# A helical minibinder against bacterial ATP synthase subunit delta

The starting design was a 63-residue minibinder with two helices, set against a largely helical surface of bacterial ATP synthase subunit delta. All structures and outcomes described here came from computer predictions, not from laboratory measurements.

Target sequence: MVEQKVSSRYAKALYGIAVQFDSVEKVYADMLNVQRTISSNSELLNFIKSPVINHRKKEAIFDEIFTNQIGETTLEFIKLLAHKQREWLILSIIRQFEIIYNRENNIVEATITTAREMDEATKANVLAGLTKSTEKKIKPTFVINPSIKGGIMVRIADKVFDASISNKLENLRVRLKETLDVEIN

Starting binder sequence: MSLKKYSPKKQVKILRAHLEEFIDAVDEDDYDADELEDIKEFIRQQFEREIRRVEALLEEEEQ

Co-folded model of the target and the binder:
Amino acid sequence: MVEQKVSSRYAKALYGIAVQFDSVEKVYADMLNVQRTISSNSELLNFIKSPVINHRKKEAIFDEIFTNQIGETTLEFIKLLAHKQREWLILSIIRQFEIIYNRENNIVEATITTAREMDEATKANVLAGLTKSTEKKIKPTFVINPSIKGGIMVRIADKVFDASISNKLENLRVRLKETLDVEIN
Amino acid sequence: MSLKKYSPKKQVKILRAHLEEFIDAVDEDDYDADELEDIKEFIRQQFEREIRRVEALLEEEEQ
């Protein structure tokens, strides 16, 4: 809540700069690289969160890890966060940047839950249906949950849609279009 | 932003004007005072880096 609002402000600034210098795709890729690196290394995460480690030391470690891995804009940004003692927000800021990026590029994240793993053809058909229904690019996450009562559960934003395969996909398309239109308005 | 069609001298002028517009827009947003100064510092750093790059091109041309 307060963390999200603060993180959103920093993300908005970075996104604005990326737009200004036509580097949105590069900065987004860099932010994902930073996210993966921190999330895959608990020692680095603990280092970032530590209140006793000097900010200059945090800046130096960011240089060591990221100098040849991300571009200058993104590197300068995360070093500024360390300098201003805001580095503990890095993951939240990356999430907020991703939200802005998706909105500006007509992308919606969708969690698609089924009782059993779908084959690739079925996944493609579901994605084609969602793309047609939403008129947006779909960034899917496929989840297997044997406990669902049946069919396919699709979560977009904070809304959940439950549909069986075949005949109910058309009903899902109509409901998704109505929901997204209301949110835009 | 397609500034490359302009002379380096005009590019610097345009970049400085865009910086002022960006800073003005940030001042109008709902930022906390500490966040505001952090963000302005970042914005200035990015614009000044590009301005210095373009100014180096002017110096090369004048030699």

The binder's second helix made most of the contacts. Its Ile39, Phe42, Ile43 and Phe47 lay along a strip of the target that included Tyr10, Ala13, Leu14, Ile17, Phe21, Phe77 and Leu80. At one end, binder Glu35 paired with target Arg9, and binder Asp38 and Glu41 with target Lys84. At the other, binder Arg49 met target Glu72 and Glu76. The first helix and connecting loop added further contacts. Each trial mutated the working design, the best binder so far.

Trial 1. Y31L+E41I+R49D ranked lower than the starting design. Binder Tyr31 had rested against target Arg9, Glu41 had paired with target Lys84, and Arg49 had formed salt bridges with target Glu72 and Glu76. The variant could not be placed reliably. Putting aspartate beside those glutamates may have caused repulsion, although the other mutations could also have contributed.

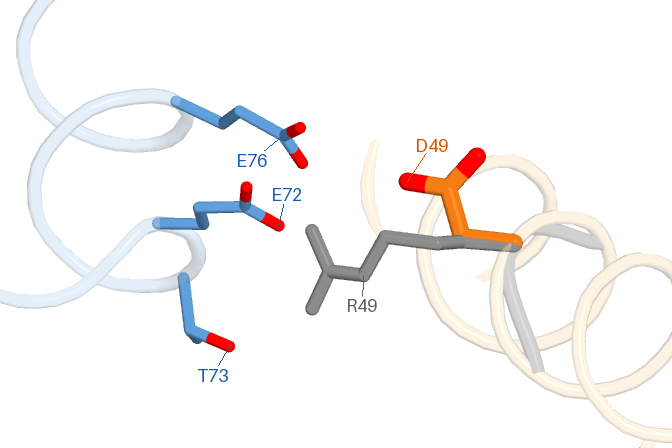
R49D near target Glu72, Thr73 and Glu76, with the old side chain in gray, the new one in orange and target residues in blue. Throughout, dashed lines are the polar contacts of just the one model drawn; the text counts only contacts that most of the models share.

Trial 2. With E41N+F42Y+I43L, predicted binding was much weaker. Binder Phe42 had been nestled among target Leu14, Ile17, Phe77 and Leu80, with Ile43 also touching target Ile17. No dependable arrangement emerged for the variant. Tyrosine may have brought a hydroxyl into nonpolar surroundings, while Asn41 lacked the charge to pair with target Lys84.

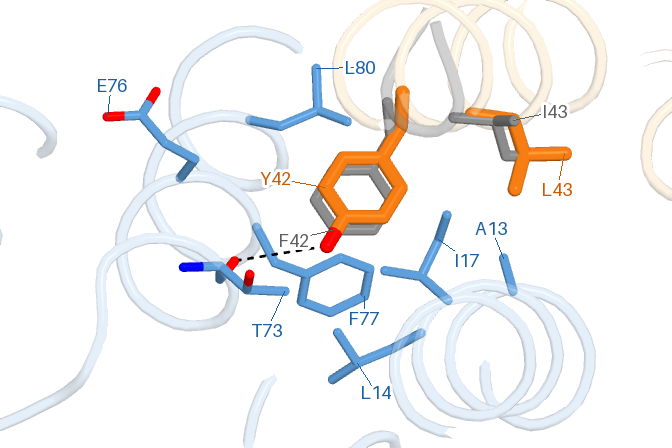
F42Y+I43L beside target Leu14, Ile17, Phe77 and Leu80.

Trial 3. D34E+E41P+F42L had a strongly negative predicted effect. Binder Asp34 had only grazed target Arg86, but the other mutations removed the Glu41 salt bridge and the Phe42 ring. Proline also tends to disrupt a helix because it cannot donate a backbone hydrogen bond. The variant's placement was uncertain, and these effects could not be separated.

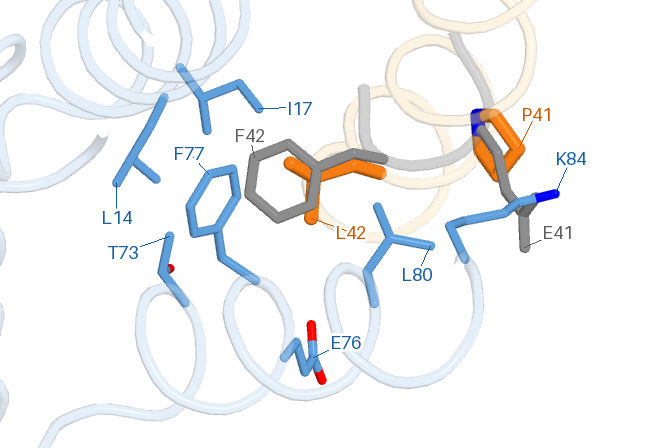
F42L and E41P with target Leu14, Ile17, Phe77, Leu80 and Lys84.

Trial 4. F22N was predicted to bind more tightly and became the working design. On the binder's first helix, Phe22 had lain against target Gly16 and Ile17, whereas Asn22 hydrogen-bonded to target Gln20. A small amide apparently suited this edge of the hydrophobic strip better than a large ring. Elsewhere, binder Glu35 stopped packing against target Arg9 but kept the salt bridge.

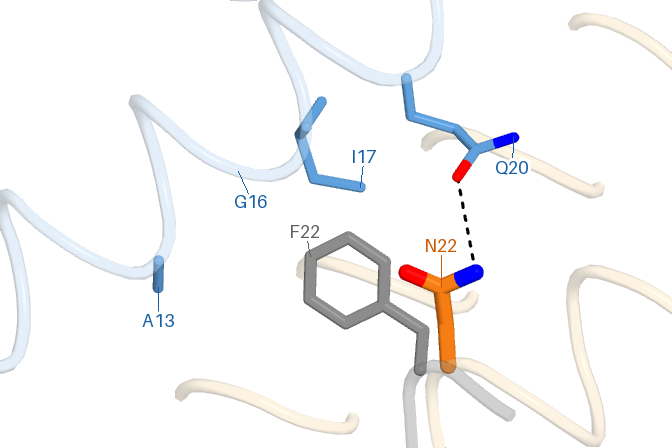
F22N near target Gly16, Ile17 and Gln20.

Trial 5. F42L alone made the modelled interaction much weaker. Binder Leu42 still touched target Ile17, Phe77 and Leu80, but exchanged the contact with Leu14 for one with Ala13. Binder Phe47 also lost touch with target Gln20. Since leucine is hydrophobic too, the pocket probably needed the reach and flat shape of phenylalanine. This mutation may explain much of the result in trial 3.

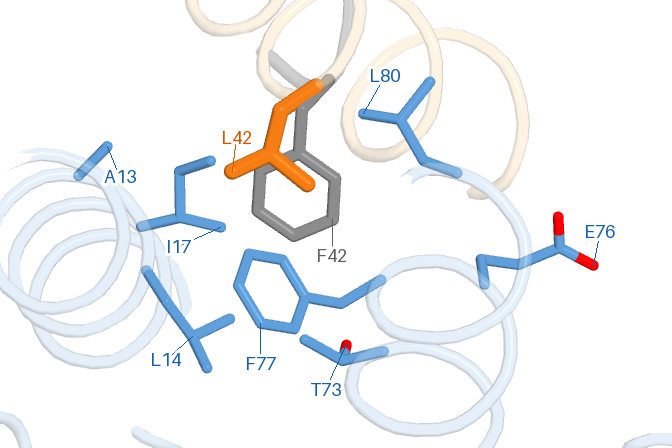
F42L among target Ala13, Leu14, Ile17, Phe77 and Leu80.

Trial 6. L15V+E41R+F47I ranked far below the working design. Binder Leu15 had brushed target Phe21, and Phe47 had packed against target Gln20 and Phe21. The prediction gave no trustworthy position for the variant. Smaller side chains may have covered Phe21 poorly, and Arg41 would have put a positive charge where glutamate had paired with target Lys84.

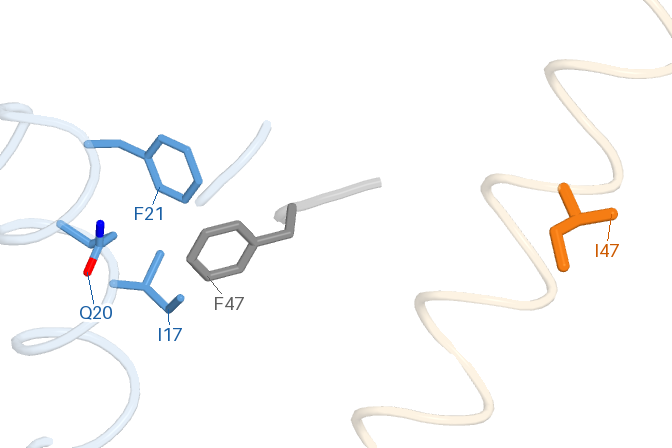
F47I, with the variant overlaid on the earlier design's pose, near target Ile17, Gln20 and Phe21.

Trial 7. For M1Y+D38E, the predicted effect was negative. Binder Met1 had been touching target Phe21, but Tyr1 found no lasting partner. Glu38 kept the hydrogen bond to target Tyr10 and the packing against Tyr10 and Lys84, while its salt bridge moved from Lys84 to Arg86. Either the lost terminal contact or the longer acid's change of partner could have been responsible.

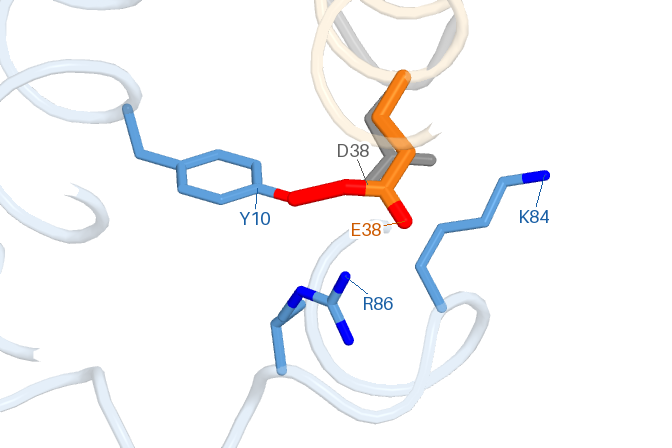
D38E with target Tyr10, Lys84 and Arg86.

Trial 8. D38Q+R49Q was predicted to bind far more weakly. Binder Asp38 had paired with target Lys84, and Arg49 with target Glu72 and Glu76. Glutamine can form hydrogen bonds but carries no charge, so the mutations removed charge pairing on both sides of the hydrophobic strip. That may be why the variant had no well-defined placement.

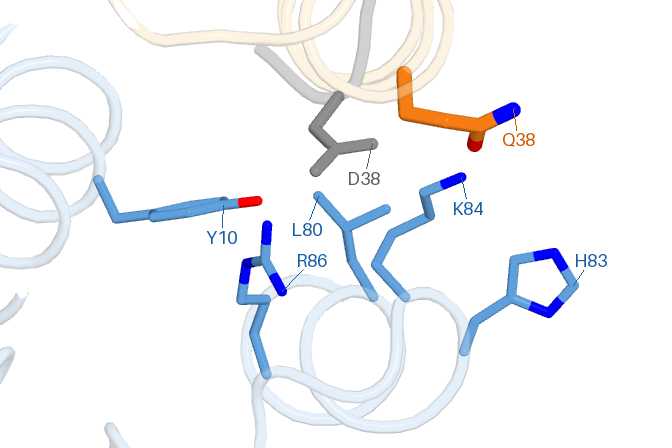
D38Q near target Tyr10, Lys84 and Arg86.

Trial 9. E35R+Q45D ranked much lower. Binder Glu35 had lain against target Val6 and Tyr10 while pairing with Arg9, and Gln45 had lightly touched target Glu76. Each mutation brought a charge toward a target residue of the same sign. Repulsion was therefore plausible, though the modelled complex was too uncertain to show it.

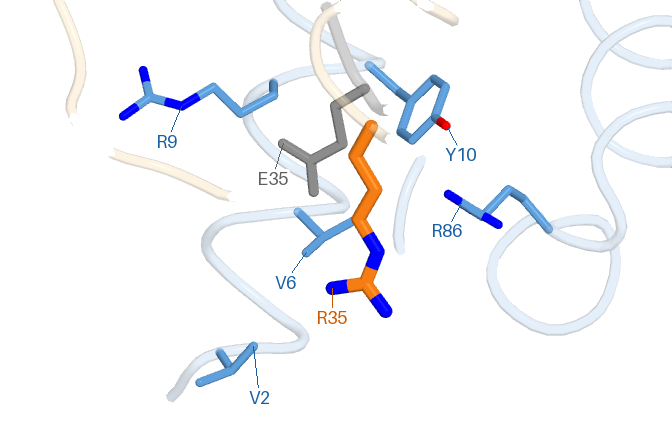
E35R near target Val6, Arg9, Tyr10 and Arg86.

Trial 10. R49Q on its own weakened predicted binding. Binder Arg49 had bridged target Glu72 and Glu76 and hydrogen-bonded to Thr73, but Gln49 only skimmed the glutamates. Binder Ile39 gained contact with target Arg9, while Glu35 lost it with target Tyr10. Arginine's length and charge both seemed useful here. The larger drop in trial 8 suggested that D38Q had added a cost of its own.

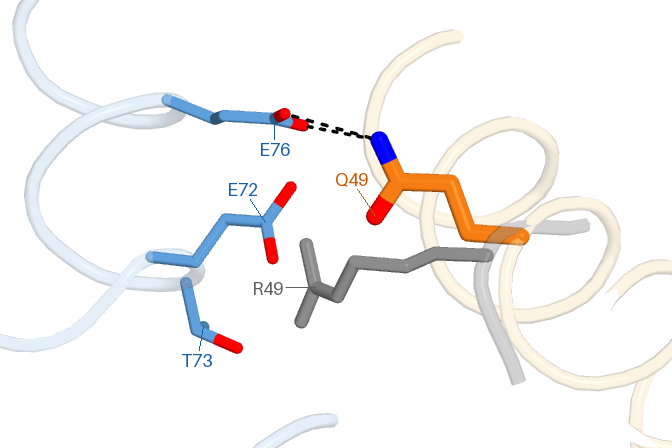
R49Q with target Glu72, Thr73 and Glu76.

Trial 11. With D34W+E35R+F47Y, the modelled interaction became far weaker. Binder Trp34 packed against target Arg86, and Tyr47 touched target Ile17 and Phe21 while hydrogen-bonding to Gln20. However, Arg35 lost the salt bridge to target Arg9 and sat near the like charge of Arg86. Hydrogen bonds from binder Asn22 to target Gln20 and from binder Asp30 to target Arg9 also disappeared. The charge reversal, shared with trial 9, was a likely cause but was never tested alone.

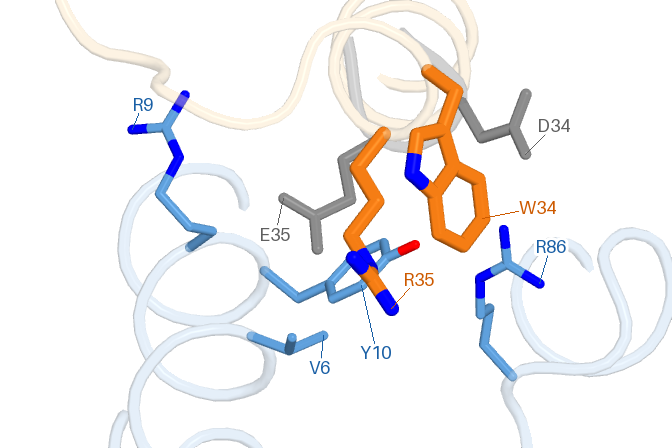
E35R and D34W beside target Val6, Arg9, Tyr10 and Arg86.

Trial 12. K10E+Q45M strengthened predicted binding, and both mutations were carried forward. Binder position 10 had no stable target contact before or after. Met45 packed against target Glu76, which Gln45 had only brushed, and binder Arg49 gained packing there too. Methionine may have fitted along the glutamate's nonpolar stem, although an indirect contribution from K10E remained possible.

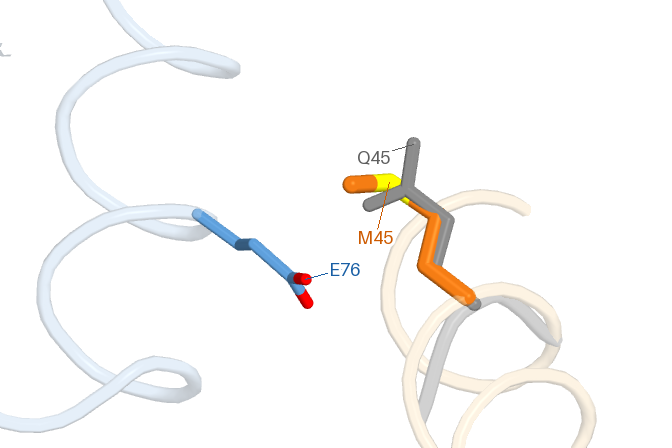
Q45M next to target Glu76.

Trial 13. D32P+E35N+E59A ranked lower than the new working design. Binder positions 32 and 59 made no sustained target contact in either form. Asn35, shorter than glutamate and neutral, gave up the salt bridge to target Arg9 and scarcely reached Val6, Tyr10 and Arg86. Binder His18 gained a hydrogen bond to target Gln20, but Arg49 lost its packing on target Glu76. The contacts pointed to E35N as the likeliest cause.

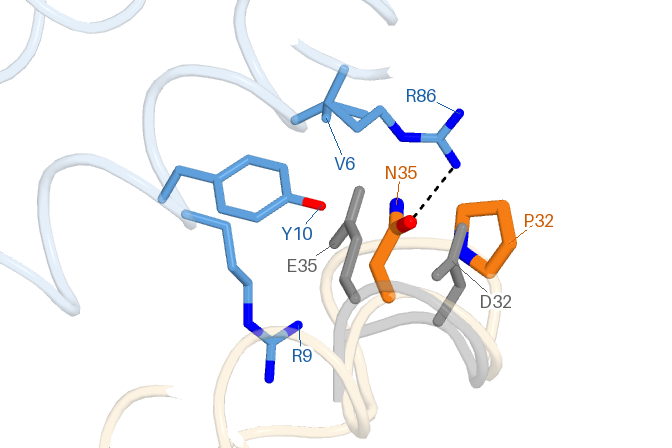
E35N and D32P near target Val6, Arg9, Tyr10 and Arg86.

Trial 14. The predicted effect of D29M+D32P+E55Q was positive, and this variant became the working design. Binder Asp29, paired with target Lys12 at the start, no longer had a regular partner, and Met29 had none either. Position 55 made no steady contact, while Pro32 just grazed target Arg9. Some interactions were lost, including binder Ile39 against target Tyr10 and binder Phe47 against target Gln20, so the contacts did not explain the gain. Proline may have stiffened the loop, and its presence here further implicated E35N in trial 13.

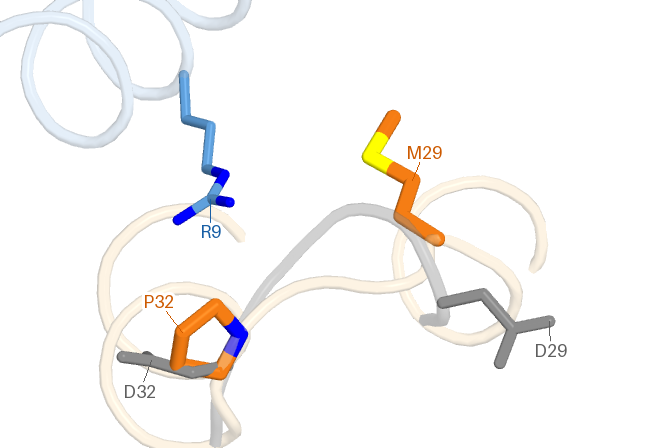
D32P and D29M near target Arg9.

Trial 15. K5G+E60A left predicted binding about the same and was not kept. Neither binder position engaged the target consistently, before or after mutation. Binder Met1 lost a backbone hydrogen bond to target Asp22, and Gln46 lost packing against target Phe21, with little apparent consequence.

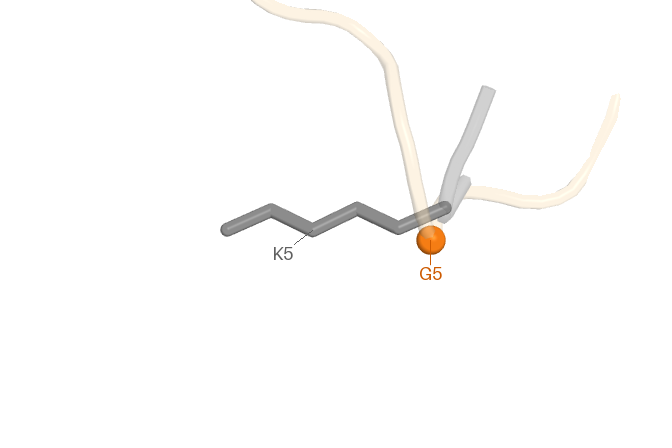
K5G, with no target residue close enough to be drawn.

Trial 16. S7T ranked about level with the working design, which was retained. Threonine added a methyl group in the binder's N-terminal loop, where neither side chain had a persistent target contact. There was apparently little at the interface for it to alter.

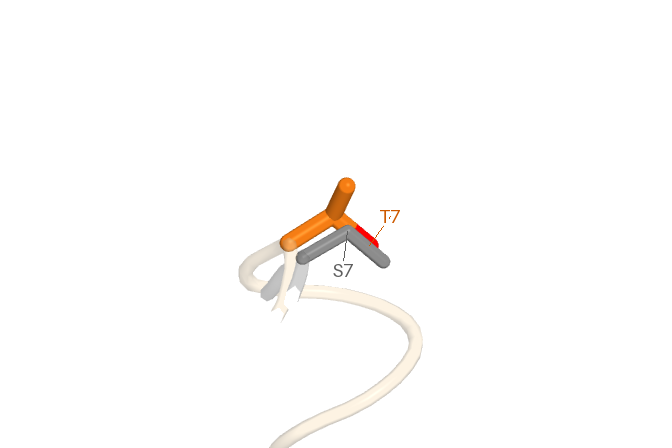
S7T, with no target residue near enough to be shown.

The best design overall came from trial 14 and carried K10E+F22N+D29M+D32P+Q45M+E55Q. It ranked far above the start, and its interface was predicted with confidence.

Final binder sequence: MSLKKYSPKEQVKILRAHLEENIDAVDEMDYPADELEDIKEFIRMQFEREIRRVQALLEEEEQ

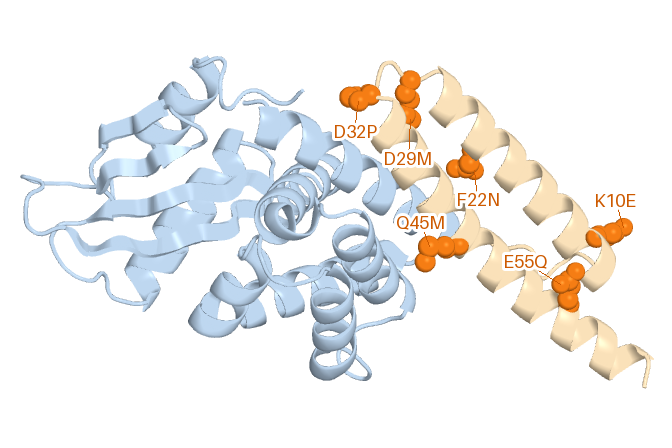
The whole final complex, with the target in pale blue, the binder in pale orange and side chains that differ from the start as orange spheres.

For this target, the predictions favor a helix with a hydrophobic center and complementary charges on either side. Binder position 42 preferred phenylalanine for the pocket formed by target Leu14, Ile17, Phe77 and Leu80, where even leucine was predicted to bind much more weakly. Binder Ile39, Ile43 and Phe47 extended the packing over target Ala13, Ile17 and Phe21. Arginine was favored at binder position 49, facing target Glu72, Thr73 and Glu76, with Gln46 supplying neighboring hydrogen bonds. Binder Glu35, Asp38 and Glu41 suited target Arg9, Tyr10 and Lys84, although they were only ever changed alongside other residues.

At the margins, the predictions favor asparagine at binder position 22 for target Gln20 and, less certainly, methionine at 45 against target Glu76. They argue against replacing the Phe42 ring, neutralizing or reversing the paired charges, and placing proline in the middle of the binding helix.